Reading a Nanobody Interface on a Chloroplast 6-Phosphogluconolactonase

The surface covered here is a strand lined with greasy and charged side chains, flanked by a helix end and a flexible loop. It belongs to chloroplastic 6-phosphogluconolactonase 3, an enzyme of the pentose phosphate pathway. The binder is a nanobody, whose long third loop, CDR3, lies along that strand. Structures and binding effects alike are computed in everything that follows; none has been measured.

Target sequence: MLVGMGPDGHIASLFPGHPLLKENQKWVAHITDSPKPPPERITFTFPVINSSAYIALVVCGAGKASVVQAALGTNRNSEVFPVQMVSPEGELRWFLDKDAASKL
Starting nanobody: QVKLQESGGGLVQPGESLTLSCAVSVRVFSLYNSGWYRQAPGKQREMVASINSEGGTGYLDSVKGRFTVSRDNTKNTVKLQMNSLKPEDTAIYYCNAIFRRGYEITVYWGQGTQVTVSS

Folding the sequences together gives this model.
């Protein structure tokens, strides 16, 4: 599965603080209050995402660098972004560009 | 396939010590960064201690001075010495291993070991 990441650490339409982060049964869910337009979306949930054998996170741009550092670097205050809840059955790989990796 | 196995968890009283160990099944462990994370019931997972491939370390502020992370690249192990344990240290503790090749980063997780500090 190939997955992007927003600058707030969201993946798919699973945003920080949203109740859908805790969905444990549905594979696909409807969201009506997305903080980014459009407000209504359909998203995979963590049960589907984490059932993958392999996940590739493709993350580009300097606007992602702080979340990349929080997820992969040393962090004394371990705030958890949605991307850090990604836990496939096999391997998780991050593919970064130079700007996204600039704070590593 | 890279596998991580945590051990050394258990039930202890406040003020006691535990040593957690993580065995990492790789050929050249010195190429990996590693660390310890914990997750208490109903809470988010948090980084407790990190140790990079050069031996540099980092700690969560609430465990500094009490916890010490170390690695043995010949035995492919990462250890967490936990002293002066408190009830708030109760959690499942996970180790990880991180391999970076340029802008490609692979993260491997263990299954976790339970640490319970009685209240």
């Amino acid at each position: 599965m190939l997955v992007g990441m927003g600058p707030d650490g969201h993946i798919a339409s699973l945003f920080p603080g949203h109740p859908l982060l805790k969905e444990n049964q549905k594979w696909v869910a409807h969201i009506t209050d997305s903080p980014k337009p459009p407000p209504e979306r359909i998203t995979f949930t963590f049960p589907v995402i984490n059932s993958s054998a392999y996940i590739a996170l493709v993350v580009c741009g300097a606007g992602k660098a702080s979340v990349v550092q929080a997820a992969l670097g040393t962090n004394r205050n371990s705030e958890v972004f949605p991307v850090q809840m990604v836990s496939p059955e096999g391997e998780l790989r991050w593919f970064l560009d130079k700007d996204a990796a600039s704070k590593l | 396939q890279v596998k991580l196995q945590e051990s050394g968890g258990g039930l202890v009283q406040p003020g006691e010590s535990l040593t957690l160990s993580c065995a990492v099944s790789v050929r050249v462990f010195s190429l990996y960064n590693s660390g310890w994370y914990r997750q208490a019931p109903g809470k988010q997972r948090e980084m407790v201690a990190s140790i990079n491939s050069e031996g540099g370390t980092g700690y969560l502020d609430s465990v500094k001075g009490r916890f010490t992370v170390s690695r043995d690249n010949t035995k492919n192990t990462v250890k967490l010495q936990m002293n002066s344990l408190k009830p708030e240290d109760t959690a499942i503790y996970y180790c990880n291993a991180i391999f970076r090749r340029g802008y490609e980063i692979t993260v491997y997780w263990g299954q976790g070991t339970q640490v319970t500090v009685s209240s």

In the starting model, backbone hydrogen bonds link the binder's Tyr103, Ile105 and Val107 to the target's Leu96, Trp94 and Leu92, so CDR3 runs beside the strand like an extra one. Side chains fill in around this: Glu104 forms a salt bridge with the target's Arg93, and framework residues Met47 and Leu60 rest on its Arg76.

Trial 1 makes four mutations in the starting sequence: S50T in CDR2, and I98T, Y103L and I105P in CDR3. Tyr103 covers the target's Leu96, Asp97, Lys98 and Ala101, while Ile105 rests on Leu72. Predicted binding is reduced, and the model finds no reliable placement for the variant. Proline has no backbone NH to offer a hydrogen bond, which may weaken the pairing at Trp94, but the four mutations can't be separated.

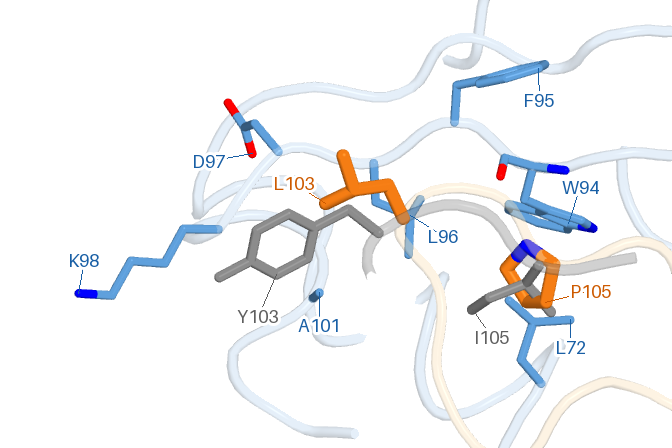
Y103L and I105P laid onto the earlier design's pose, with old side chains gray, new ones orange and the target's Leu72, Trp94, Phe95, Leu96, Asp97, Lys98 and Ala101 blue. In every panel, a dashed line is a polar contact in that particular model; some don't hold up in repeat predictions, and the text doesn't count them.

Trial 2 returns to the starting sequence with two CDR3 mutations, E104I and I105L. Glu104 holds the salt bridge to the target's Arg93 and also lies on Phe95; Ile105 reaches Leu72. Predicted binding is improved, and both mutations enter the parent sequence. Ile104 gives up the salt bridge but stays on Phe95, while Leu105 now touches Leu72, Leu96 and Leu104. The likely gain is greasy contact, though the pair was tested together.

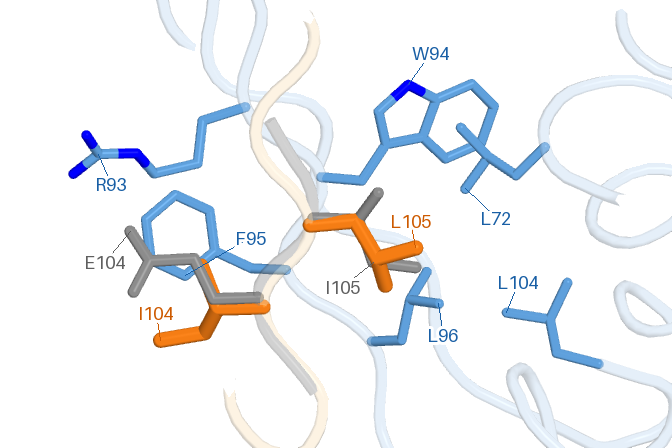
E104I and I105L beside the target's Leu72, Arg93, Trp94, Phe95, Leu96 and Leu104.

Trial 3 adds F29S and Y32F in CDR1, S53N in CDR2 and T106D in CDR3. Of the four original residues, only Thr106 has a steady contact, a hydrogen bond to the target's Arg93. Predicted binding is improved again, and all four mutations are kept. Asp106 forms a salt bridge with Arg93, and Phe32 now lies on Leu104. Opposite charges offer a plausible reason at position 106, but no single mutation can claim the gain.

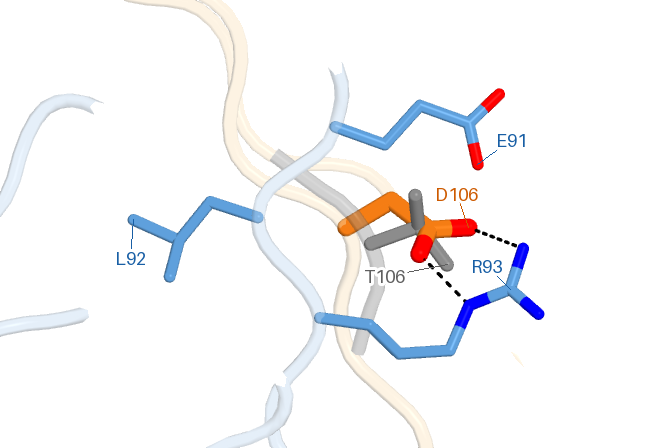
T106D beside the target's Glu91, Leu92 and Arg93.

Trial 4 tests S50A in CDR2 with R100L and L105E in CDR3. In the parent sequence Ser50 only grazes the target's Thr74 and Asn75, Arg100 lies along Leu104, and Leu105 sits among Leu72, Leu96 and Leu104. Predicted binding is greatly reduced, with no dependable placement. A charged Glu105 would suit that greasy surroundings poorly, which may be part of the cause.

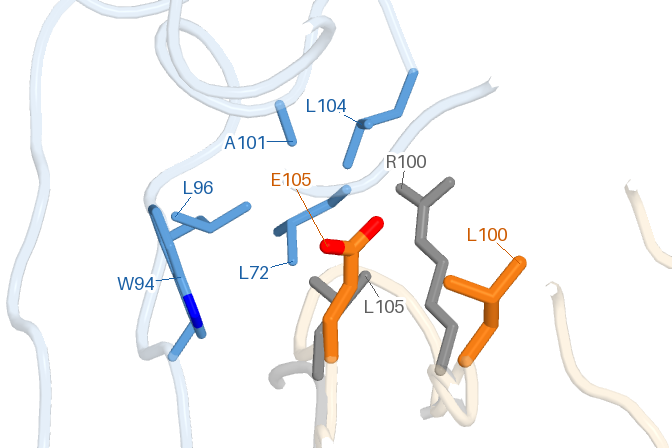
R100L and L105E laid onto the earlier design's pose, with the target's Leu72, Trp94, Leu96, Ala101 and Leu104.

Trial 5 combines G58A in CDR2 with F99Q, R100F and L105V in CDR3. Gly58 and Phe99 contribute little contact; Arg100 and Leu105 keep the roles just described. Predicted binding is greatly reduced. Phe100 still reaches the target's Leu104 and adds Leu72, but Val105 no longer touches Leu96 or Leu104. Valine's shorter side chain probably fills this space less well, though the other mutations may share the blame.

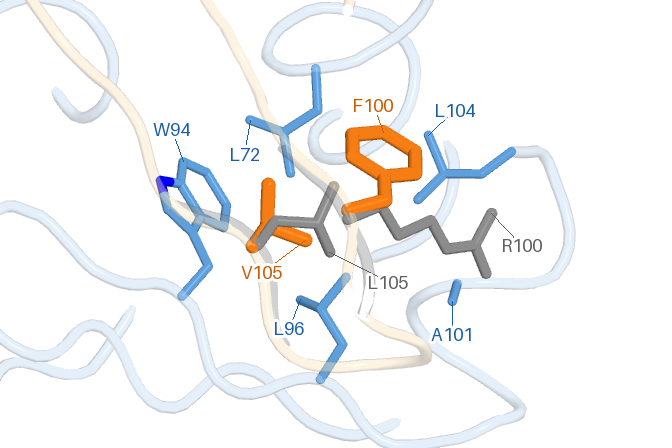
R100F and L105V beside the target's Leu72, Trp94, Leu96, Ala101 and Leu104.

Trial 6 puts G56R and G58A in CDR2 and R101E in CDR3. Both glycines skim the target's loop near Thr74, and Arg101 makes no steady contact. Predicted binding is unchanged, so the parent sequence stays as it is. The new Arg56 and Ala58 still only graze the loop, and Glu101 touches nothing steadily, in keeping with the flat result.

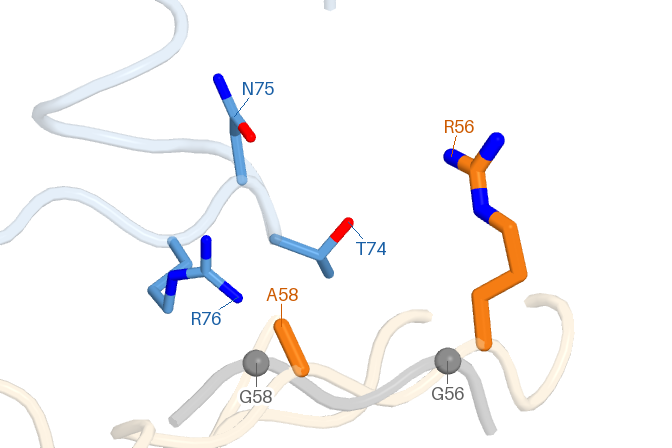
G56R and G58A beside the target's Thr74, Asn75 and Arg76.

Trial 7 changes three CDR3 residues: R100Y, Y103H and I104T. Tyr103 covers the target's Leu96, Asp97, Lys98 and Ala101, and Ile104 lies against Arg93 and Phe95. Predicted binding is greatly reduced, and the model cannot place the variant with confidence. Threonine is smaller and more polar than isoleucine, a likely handicap beside Phe95, but the three effects remain entangled.

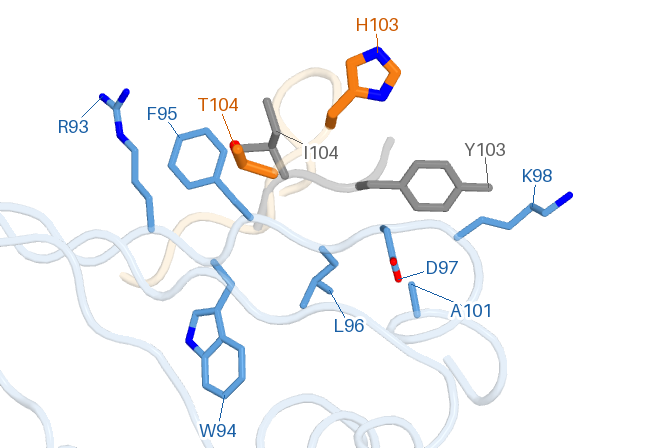
Y103H and I104T beside the target's Arg93, Trp94, Phe95, Leu96, Asp97, Lys98 and Ala101.

Trial 8 brings S50Y in CDR2 together with R100F and Y103F in CDR3. Y103F is the gentlest change, removing a hydroxyl while keeping the ring; S50Y puts a large side chain where a small one grazes the target's Thr74 and Asn75. Predicted binding is greatly reduced. Without a trustworthy placement, the contacts can't say which mutation is responsible.

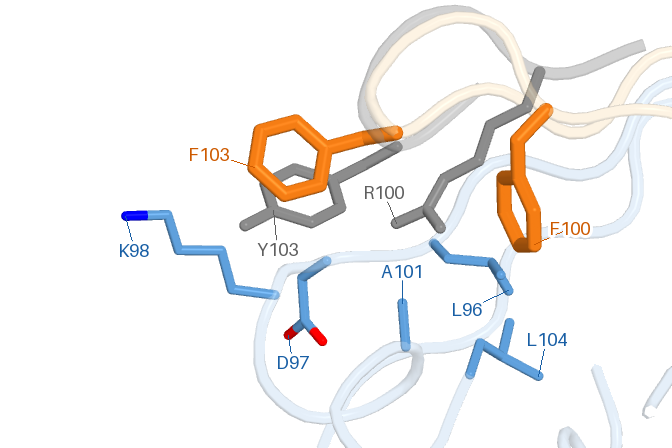
R100F and Y103F beside the target's Leu96, Asp97, Lys98, Ala101 and Leu104.

Trial 9 pairs Y103D with D106R, both in CDR3. The first replaces the broad ring over the target's Leu96 to Ala101 patch; the second reverses the charge facing Arg93. Predicted binding is reduced. Asp103 keeps its backbone hydrogen bond with Leu96 but loses the packing, and Arg106 touches Glu91 and Arg93 without the salt bridge. New contacts from the binder's Tyr108 and Trp109 evidently don't compensate. Loss of the ring is a likely contributor.

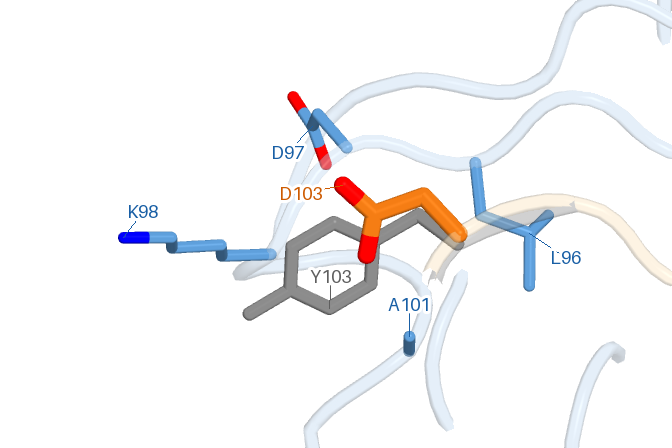
Y103D beside the target's Leu96, Asp97, Lys98 and Ala101.

Trial 10 introduces E54R and G58A in CDR2 and F99L in CDR3. Glu54 and Phe99 have no steady contact, and Gly58 merely brushes the target's Thr74 and Asn75. Predicted binding is improved, and all three mutations join the parent sequence. The new side chains make no more contact than the old ones. The binder's Lys64 no longer sits close to the like-charged Arg76, but the contacts don't really explain the gain.

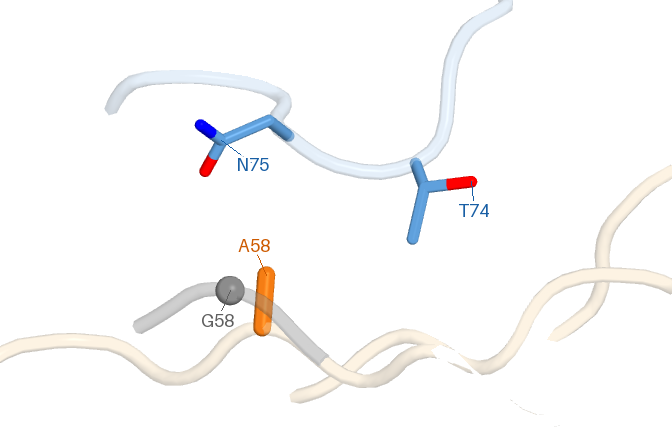
G58A beside the target's Thr74 and Asn75.

Trial 11 applies F32S in CDR1, N52A in CDR2 and R101Q in CDR3. Phe32 lies on the target's Leu104, Asn52 hydrogen-bonds to Thr74, and Arg101 now sits near the like-charged Arg93. Predicted binding is reduced. Ser32 makes no steady contact, and Ala52 touches Thr74 without the hydrogen bond. Serine is probably too small and polar to replace the ring, although N52A may also cost something.

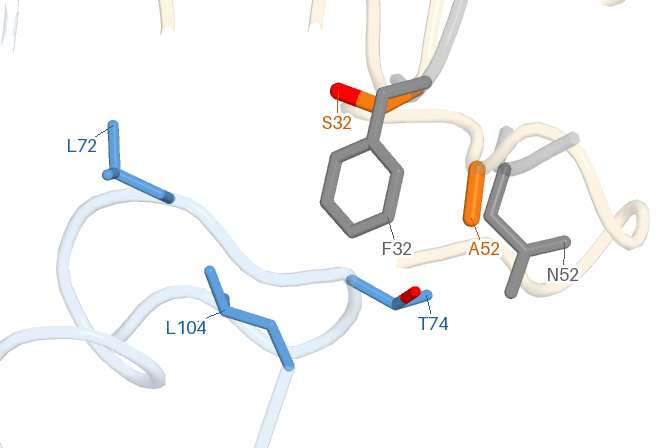
F32S and N52A beside the target's Leu72, Thr74 and Leu104.

Trial 12 changes Y103I and D106Q in CDR3, swapping an aromatic ring for a branched greasy chain and a charged group for a neutral one. Predicted binding is greatly reduced. Ile103 retains the backbone hydrogen bond with the target's Leu96 but none of the packing; Gln106 still touches Arg93, minus the salt bridge. Greasiness alone apparently doesn't replace the reach of tyrosine's ring.

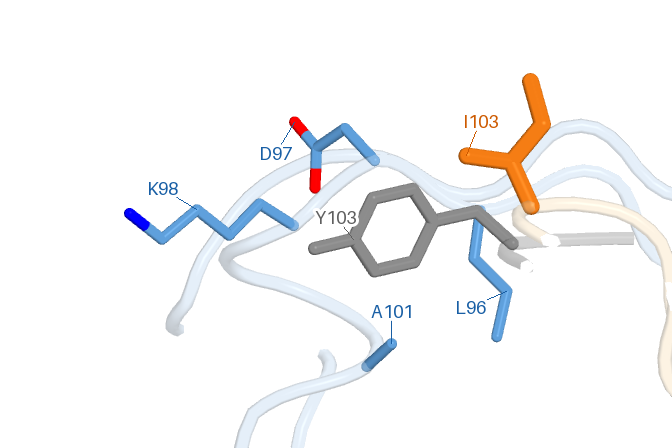
Y103I beside the target's Leu96, Asp97, Lys98 and Ala101.

Trial 13 carries F32L in CDR1 and R101Y, I104S and L105Y in CDR3. Predicted binding is greatly reduced. Leu32 loses the target's Leu104, and Ser104 keeps Phe95 but not Arg93. Tyr105 retains all of Leu105's contacts and adds Ala101, yet the unmutated Tyr103 loses Leu96, Asp97 and Lys98. The bulkier Tyr105 may crowd its neighbor, though this remains uncertain among four mutations.

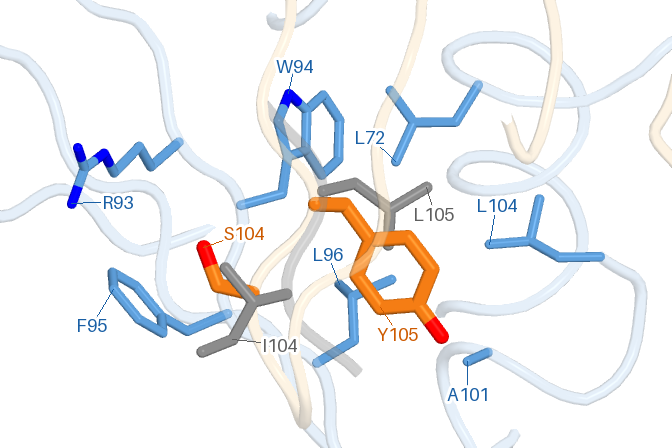
I104S and L105Y beside the target's Leu72, Arg93, Trp94, Phe95, Leu96, Ala101 and Leu104.

Trial 14 joins F32Y in CDR1, S50P in CDR2 and I104M in CDR3. Ser50's side chain hydrogen-bonds to the backbone of the target's Thr74 in the parent sequence. Predicted binding is unchanged, and nothing is carried forward. Tyr32 still lies on Leu104, Pro50 rests on Thr74, and Met104 stays on Phe95. Similar size and character at positions 32 and 104 may explain the tolerance.

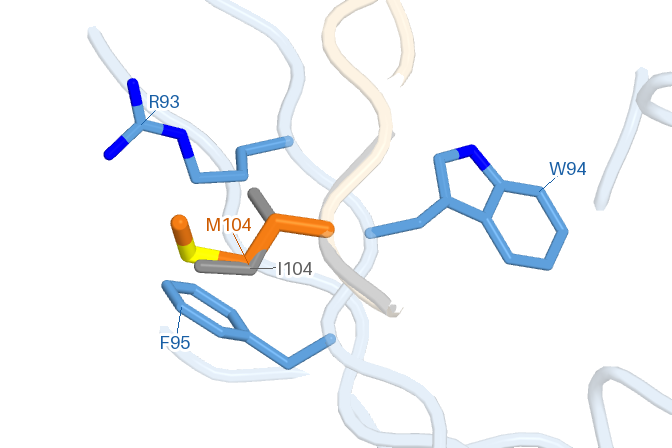
I104M beside the target's Arg93, Trp94 and Phe95.

Trial 15 trims two CDR3 side chains, L105V and V107A. Val107 pairs with the target's Leu92 through its backbone and also touches it. Predicted binding is reduced. Ala107 keeps both contacts, whereas Val105 retains Leu72 and the backbone bond with Trp94 but loses Leu96 and Leu104. The shorter side chain at 105 is the more visible loss, though not an isolated one.

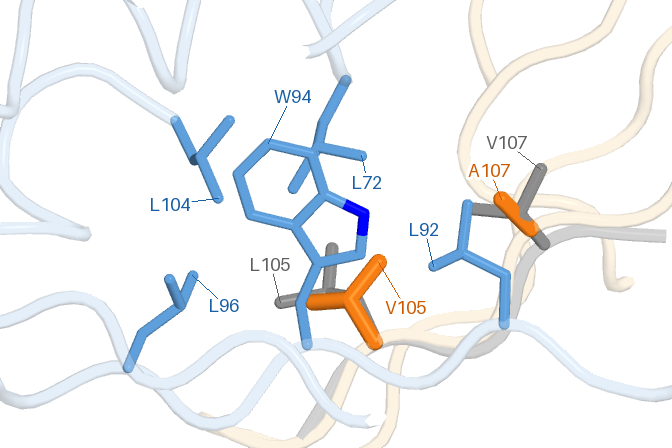
L105V and V107A beside the target's Leu72, Leu92, Trp94, Leu96 and Leu104.

Trial 16 sets F32S in CDR1, G56F in CDR2 and R100L in CDR3 against the parent sequence. Phe32 and Arg100 both lie on the target's Leu104, while Gly56 barely meets Thr74. Predicted binding is greatly reduced, and no placement is reliable. Losing the ring at position 32 may contribute, but the three mutations can't be untangled.

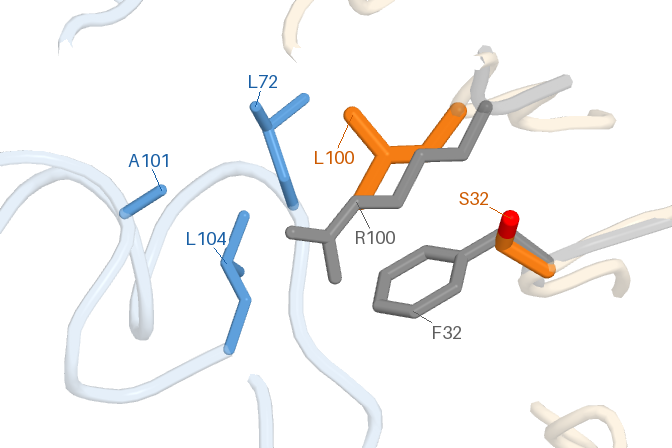
F32S and R100L laid onto the earlier design's pose, with the target's Leu72, Ala101 and Leu104.

Trial 17 shortens two polar residues, N33S in CDR1 and D106G in CDR3. Asn33 hydrogen-bonds to Thr74 and to the backbone of Leu72 and Gly73 on the target; Asp106 holds the salt bridge to Arg93. Predicted binding is unchanged, and the parent sequence stands. Ser33 and Gly106 make only light contact, so the lost polar bonds would suggest a cost that the prediction doesn't show.

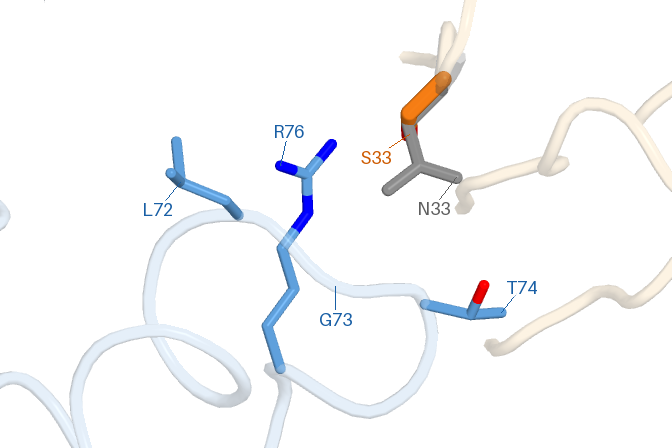
N33S beside the target's Leu72, Gly73, Thr74 and Arg76.

Trial 18 tests F32T in CDR1 and Y103S in CDR3, replacing two aromatic rings with small polar side chains. Predicted binding is greatly reduced. Thr32 has no steady contact, and Ser103 keeps only its backbone hydrogen bond with the target's Leu96. The shared loss of ring contact is the likeliest reason.

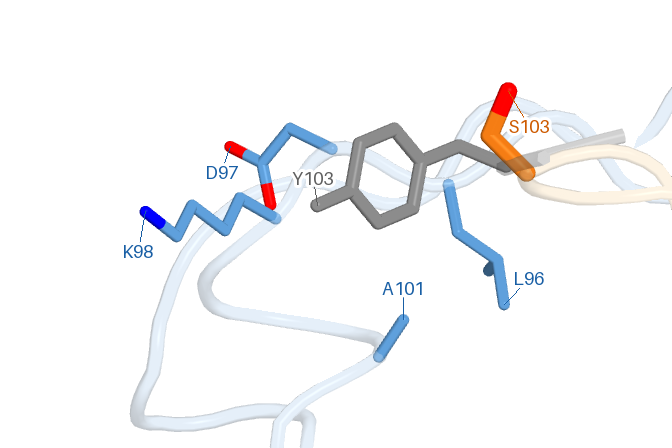
Y103S beside the target's Leu96, Asp97, Lys98 and Ala101.

The best design overall is therefore the parent sequence left by trial 10, with predicted binding greatly improved over the start and a moderately confident modelled interface.

Final nanobody: QVKLQESGGGLVQPGESLTLSCAVSVRVSSLFNSGWYRQAPGKQREMVASINNRGGTAYLDSVKGRFTVSRDNTKNTVKLQMNSLKPEDTAIYYCNAILRRGYILDVYWGQGTQVTVSS

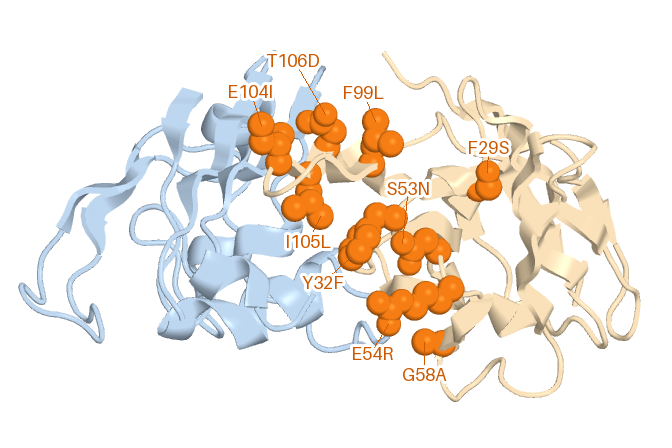
The whole final complex, with the target pale blue, the binder pale orange and the side chains that differ from the start shown as orange spheres.

What this target seems to want is a CDR3 that pairs with its strand from Leu92 to Leu96 and sets the right side chains around it. The predictions favor Tyr at 103: all six replacements coincide with losses, and where a placement is available, the backbone bond survives while the packing goes. Even Phe fares badly, though in company with other mutations. At 105 they favor Leu, which fits among Leu72, Leu96 and Leu104; Val is too short to reach them all, and Pro, Glu and Tyr appear only in losing combinations.

Position 104 suits a greasy side chain, Ile or Met, against Phe95, while Thr and Ser are best avoided. Position 32 suits an aromatic ring, Phe or Tyr, over Leu104; Ser, Thr and Leu all accompany losses. Arg100 is worth keeping, since Leu, Phe and Tyr there always come with large drops, though never alone.

Other positions leave more room. Asp106 matches Arg93 in charge, yet Gly is tolerated alongside N33S, so the salt bridge looks helpful rather than essential. Ala is acceptable at 58, and Pro at 50, where Thr, Ala and Tyr occur only in weaker combinations. Above all, the predictions favor protecting the contacts of Tyr103 and Leu105 before adjusting the edges.